# Designing a minibinder against a SnoaL-like protein

The target is a SnoaL-like domain-containing protein.

Target sequence: MSNNLDIIRSLYKAFAIGDIPAVLAVFSPDMHWTEAEGGPYGGVFIGPDAVLENVFMKLCGEWNGFAAVPREFVADGSTVVALGEYSGSYKATGKSFKAPFAHVWKFEDGKVVSFHQYTDTVVHQRPLQA

Starting binder sequence: SSSRYEDEELRVRDPDGEEVWVKIMAFRNKSGRYKLISAATEDPAEMEAVEEEMDDKEFDDFEELKAEVIEILRRHGYRLL

This is the structural model for those sequences.
Amino acid sequence: MSNNLDIIRSLYKAFAIGDIPAVLAVFSPDMHWTEAEGGPYGGVFIGPDAVLENVFMKLCGEWNGFAAVPREFVADGSTVVALGEYSGSYKATGKSFKAPFAHVWKFEDGKVVSFHQYTDTVVHQRPLQA
Amino acid sequence: SSSRYEDEELRVRDPDGEEVWVKIMAFRNKSGRYKLISAATEDPAEMEAVEEEMDDKEFDDFEELKAEVIEILRRHGYRLL
């Protein structure tokens, strides 16, 4: 249990500095990554390559200063929930946002087997509007 | 099957003379060309120039991409160890 929480804390630190390989390294090959359906990248992506191409590359490529900063964690058994705030500016419009998030991470044998994003999808989508 | 990305950690000396790591990651598209995803180090502000200069660039292989990152780093006062 504490090991899973330590892994997730390190994952957010890696993401914050752009160490994407370190983030991907904790994913199971078959992991399910769910982006909130109403958000800019809504869908379910299977495995690290799909997450990289459909989520991380888009965040890096389409946003300036995109950040996901956790403020609180709740860990129970094989589940870790991270609570925090997104921020960033959408490159095409220059518009900024801040939105709360809850990320639900589930583990098997020290690897992430699923991720589920919960956020204010209207707020996240707003900067995309010209 | 094979991953669609490659990564490598470089050991460099920064402009202040400190030995630091820089981890580069590139994505291999369907045509086999490579684009930089990220260049990471302990202080992410130090890699902004690399990421900006590499924006919209594609390379025939990872070694060519790496050589370009190294050249950008050199121009910004870093030295590969």

All structures and binding outcomes described here are computed, not measured.

## The binder's strands and neighboring loops

Round 1 makes the replacements S2N, A40G and D55I in the starting binder. All told, the variant is predicted to bind much more weakly. Originally, binder Ala40 rests against target Gly18 and Asp19, while the other two positions make little or no contact. The variant cannot be placed reliably, and the old contacts do not explain so large a loss. The starting design remains the incumbent, the best so far.

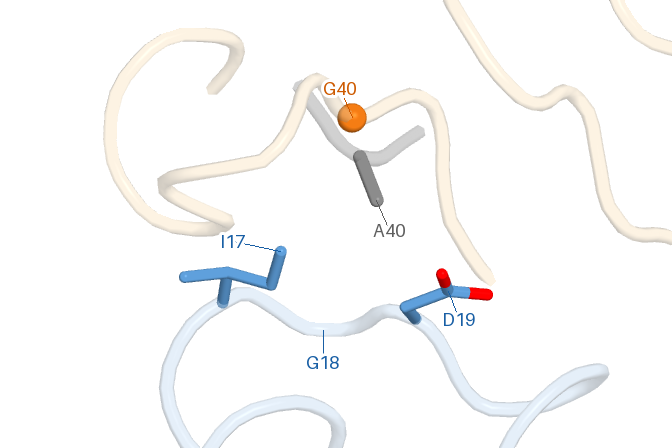
A40G, laid onto the earlier design's pose, with the old side chain gray, the new residue orange and target Ile17, Gly18 and Asp19 blue. Throughout, dashed lines are the polar contacts of just the one model drawn; some don't hold up in repeat predictions, and the text doesn't count them.

Following A40M, E42Q and P44I in round 2, predicted binding is sharply reduced. Binder Pro44 lies against target Ile17, which binder Glu42 only grazes. No convincing complex emerges for the variant, and it is dropped. Methionine may crowd the target loop beside position 40, although its effect is not isolated.

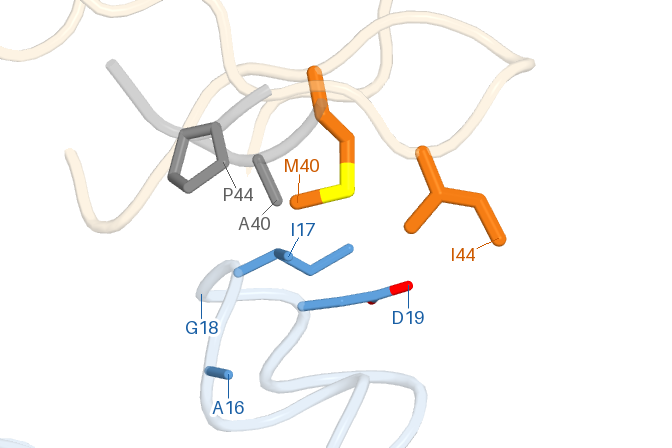
A40M and P44I beside target Ala16, Ile17, Gly18 and Asp19.

Round 3 brings S3T, K23L and M25G. The computed outcome is a steep decline, so the incumbent stays. Binder Lys23 forms a salt bridge with target Asp19, and binder Met25 covers target Ile20, Pro21 and Leu52. The variant's placement is uncertain, but removing both a charge partner and a hydrophobic side chain is plausibly costly.

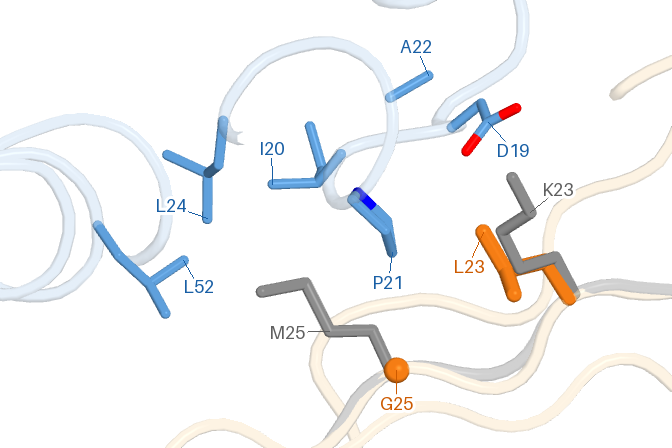
K23L and M25G, laid onto the earlier design's pose, near target Asp19, Ile20, Pro21 and Leu52.

With R4K and K23Q installed in round 4, the design is expected to be a far inferior binder and is discarded. Binder Arg4 makes a backbone hydrogen bond to target Asp49 and a salt bridge with target Glu53. Lysine keeps the charge with less reach, while glutamine removes the charge facing target Asp19. Both salt bridges may suffer, though no dependable structure confirms this.

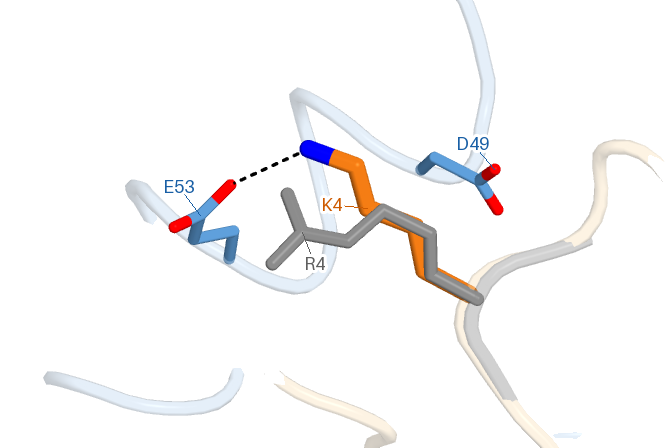
R4K with target Asp49 and Glu53.

Round 5 combines M25L, I37V and M47R. This variant is predicted to bind more strongly and becomes the incumbent. Binder Leu25 and Val37 preserve their predecessors' hydrophobic contacts. Binder Met47 had no stable contact, whereas Arg47 reaches from the first helix to lie against target Ile17 and hydrogen-bond to its backbone, while binder Pro44 loses contact with that residue. The new bond may help, but the credit belongs to the set.

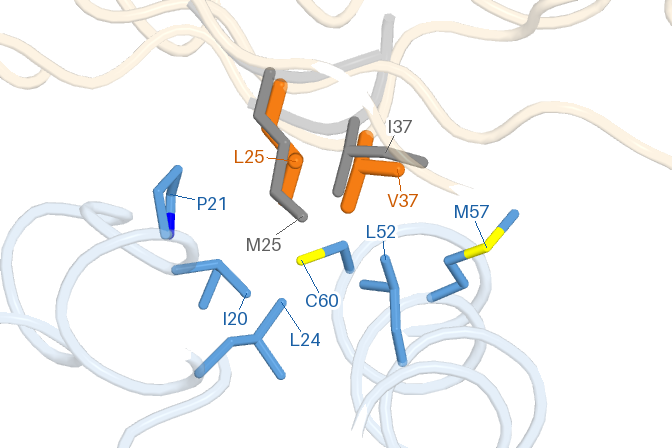
M25L and I37V among target Ile20, Pro21, Leu52 and Met57.

After K35E and D55I in round 6, modelled binding is essentially unaltered, and neither is kept. Binder Lys35 has no lasting contact, Glu35 only brushes target Met57, and position 55 stays clear of the target. Even a charge reversal seems to matter little at this fringe.

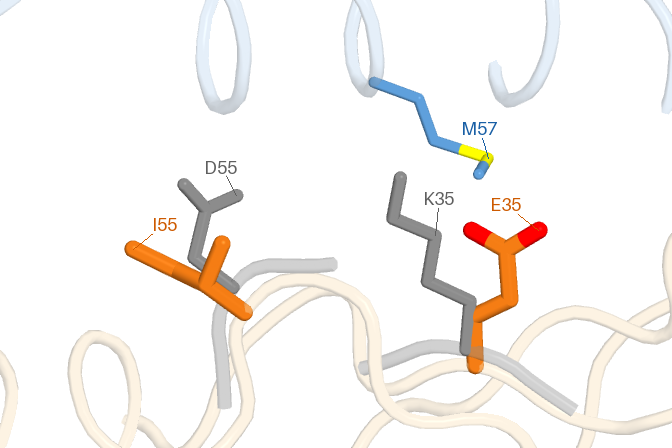
K35E and D55I, shown with target Met57.

## The third strand and the amino terminus

Round 7 introduces S38T and T41S. The predicted result is an improvement, and both carry forward. Binder Thr38 retains serine's hydrogen bond to the backbone of target Gly18, and position 41 still only skims target Ile17. Binder Leu25 loses contact with target Leu52. Threonine's branch might steady its hydroxyl, but the contacts do not explain the gain.

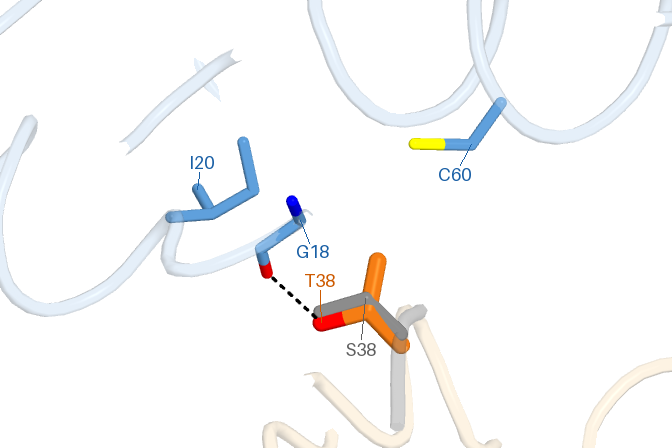
S38T near target Gly18, Ile20 and Cys60.

Carrying S3Y and I72V, the round 8 design is expected to be a superior binder and takes over as incumbent. Binder Ser3 hardly reached target Asp49, whereas Tyr3 lies against both Pro48 and Asp49. Binder Tyr5 also gains target Pro48, and binder Leu25 regains target Leu52. Aromatic rings pack well on proline and position 72 makes no steady contact, so tyrosine is the likelier contributor.

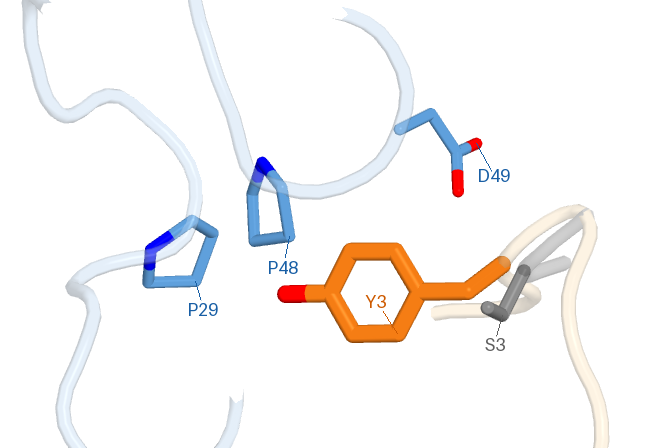
S3Y with target Pro29, Pro48 and Asp49.

Round 9 tries S2N, Y3S and A40G. Overall, the variant is predicted to bind about as well as the incumbent, which stays. The packing of binder Tyr3 and Ala40 fades, and binder Arg47 loses its hydrogen bond. In exchange, binder Trp21 meets target Asp19, and binder Ser41 bonds backbone to backbone with target Ile17. These gains and losses may cancel.

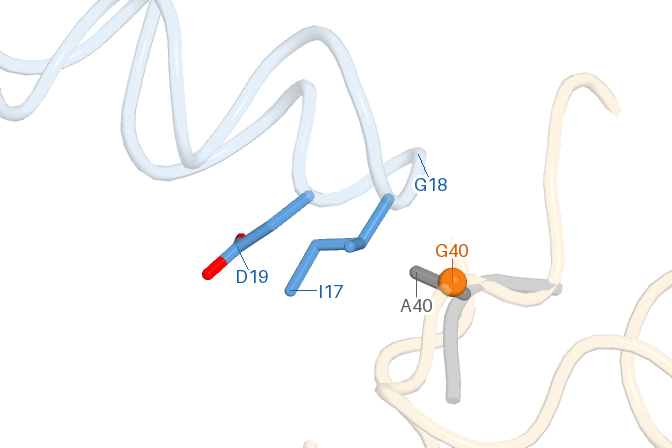
A40G beside target Ile17, Gly18 and Asp19.

## Around the target's Gly18 and Asp19 loop

Following K23V and D55I in round 10, computed binding is reduced, and the pair is rejected. Binder Val23 still touches target Pro21 but gives up lysine's packing and salt bridge with target Asp19. Binder Trp21 also loses target Ile17, and binder Thr38 its hydrogen bond. Since position 55 makes no steady contact, the missing lysine is the probable cause.

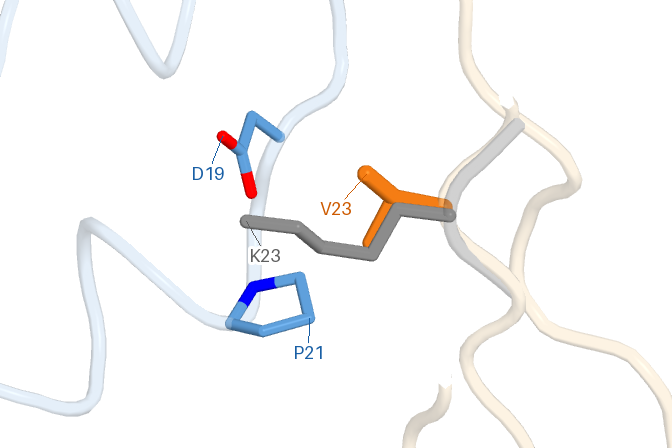
K23V with target Asp19 and Pro21.

Round 11 applies D7H, L36F and A40G. The outcome for predicted binding is an improvement, giving a new incumbent. Binder His7 sits on target Pro21 as aspartate did, and position 36 stays off the interface. With Gly40 replacing alanine, binder Ser41 again bonds to the backbone of target Ile17, and binder Arg47 shifts its hydrogen bond to the backbone of target Ala16. Glycine may let the main chains approach, but rounds 1 and 9 show that it does not guarantee a gain.

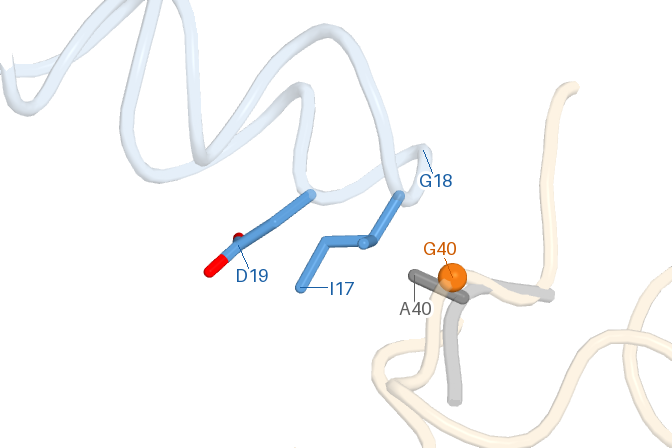
A40G facing target Ile17, Gly18 and Asp19.

With Y5I, G40H and E42L in place for round 12, the binder is expected to be far inferior, and the incumbent holds. Binder Tyr5 spans target Leu24, Pro48 and Leu52. Isoleucine may cover this patch poorly, and histidine may crowd the target loop, but the variant has no trustworthy bound arrangement to inspect.

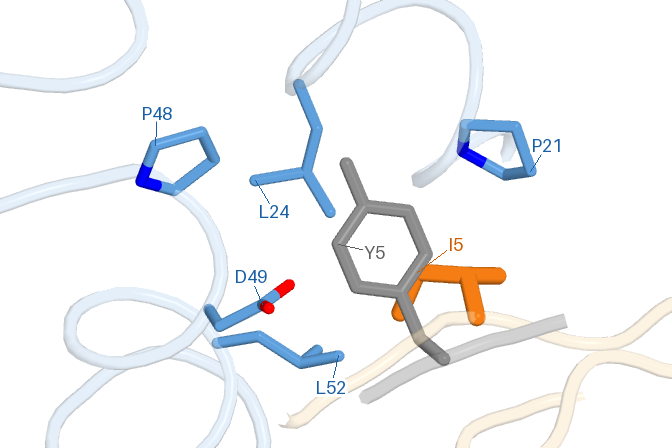
Y5I among target Leu24, Pro48 and Leu52.

## The binder's sheet and its edges

Round 13 pairs V37A with E42S. The variant is predicted to bind more weakly and is set aside. Binder Ala37 still meets target Met57, while Ser42 loses a marginal touch on target Ile17. Binder Phe27 gains target Asp49 and binder Gly40 bonds to the backbone of target Gly18, but binder Arg4 loses its salt bridge. That loss and alanine's smaller surface may outweigh the additions.

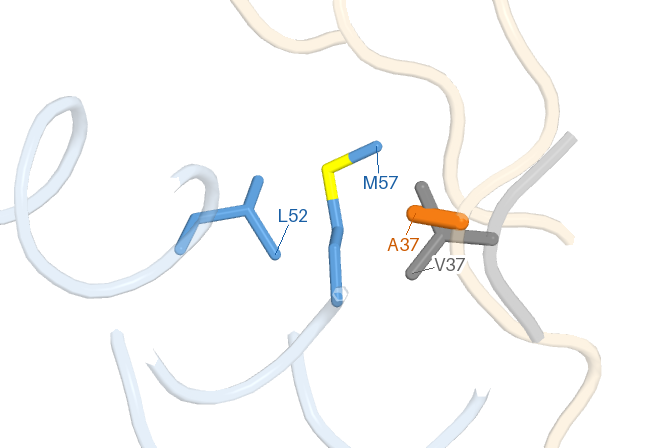
V37A beside target Leu52 and Met57.

After E9K, K35E and D55I in round 14, modelled binding is about the same, so the incumbent remains. Binder position 9 stays out of contact. Binder Glu35 settles against target Met57, which lysine only grazed, and binder Ile55 now brushes target Lys91. These peripheral contacts appear to add little.

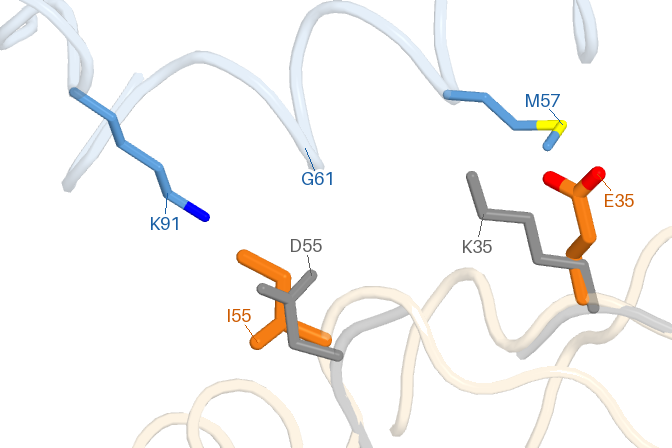
K35E and D55I with target Met57, Gly61 and Lys91.

Round 15 makes the replacements K23F, F27L and V37M. The computed outcome is a large decline, and none is kept. Binder Phe23 touches target Asp19 but cannot pair with its charge, and binder Leu27 keeps target Leu52 and Met57 but loses Glu53. Binder Met37 extends to target Cys60, yet binder Tyr3 loses target Pro48 and binder Arg4 loses target Asp49. Extra hydrophobic reach apparently cannot repay these losses.

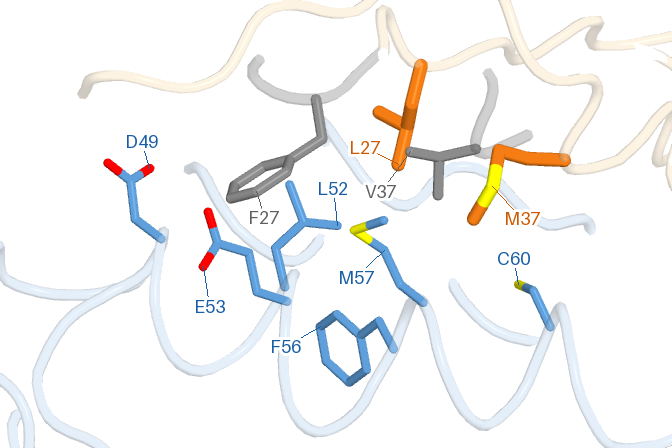
V37M and F27L near target Leu52, Glu53, Met57 and Cys60.

With H7L, F27Y and R47M installed in round 16, the design is expected to be a much poorer binder and is dropped. It finds no reliable position on the target. Binder Tyr27 might bury a hydroxyl against target Leu52 and Met57, and methionine's side chain cannot reproduce the bond from binder Arg47 to target Ala16. Either could contribute, as could the change facing target Pro21.

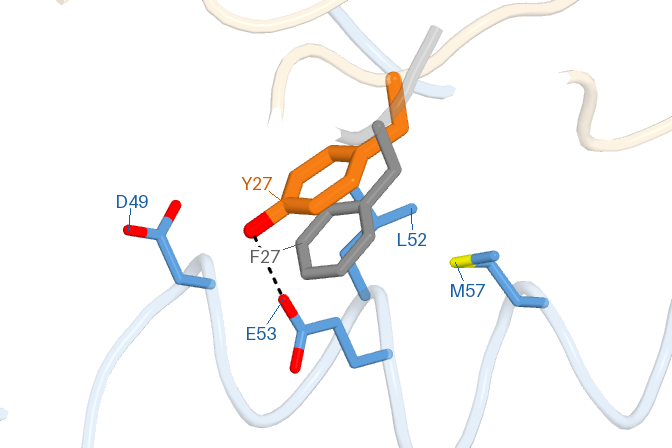
F27Y with target Asp49, Leu52, Glu53 and Met57.

Round 17 tests K23Y, G40L and R47A. All told, this variant is predicted to bind far more weakly, and the incumbent stands. No credible complex is obtained. The replacements remove the charge facing target Asp19, add bulk beside target Gly18 and cut off the reach to target Ala16 and Ile17, any of which could hurt.

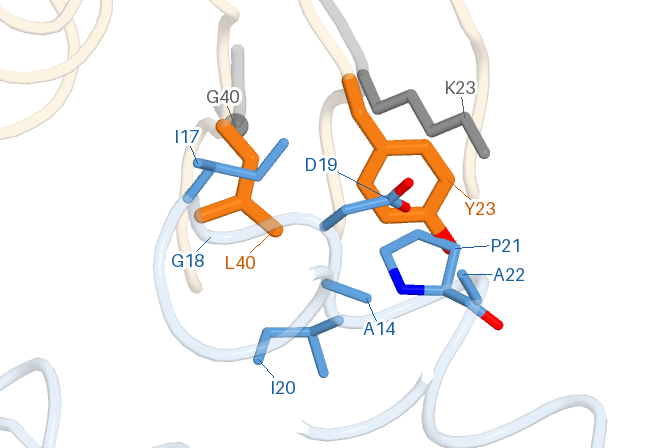
G40L and K23Y, laid onto the earlier design's pose, near target Ile17, Gly18, Asp19 and Pro21.

## The whole interface

The best design comes from round 11 and is predicted to bind far more strongly than the start. It carries S3Y, D7H, M25L, L36F, I37V, S38T, A40G, T41S, M47R and I72V.

Final binder sequence: SSYRYEHEELRVRDPDGEEVWVKILAFRNKSGRYKFVTAGSEDPAEREAVEEEMDDKEFDDFEELKAEVIEVLRRHGYRLL

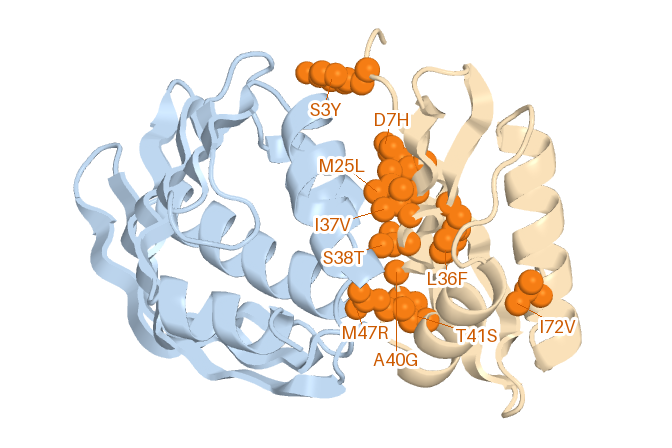
The final complex, with the target pale blue, the binder pale orange and side chains that differ from the start as orange spheres.

The predictions favor a hydrophobic center, with binder Leu25, Phe27 and Val37 covering target Ile20, Pro21, Leu52 and Met57. Aromatic side chains extend it: binder Tyr3 and Tyr5 around target Pro48, and binder Trp21 over target Ile17. Positive charges flank it, binder Arg4 pairing with target Glu53 and binder Lys23 with target Asp19. Along the target backbone from Ala16 to Gly18, the favored hydrogen-bond partners are the binder's Thr38 hydroxyl, Ser41 backbone and long Arg47 side chain.

The predictions disfavor replacing binder Lys23 with an uncharged residue, putting anything larger than alanine at position 40, shrinking the final hydrophobic side chains, or giving up Phe27 or Arg47. Because every round combines replacements, these preferences for individual positions remain inferences.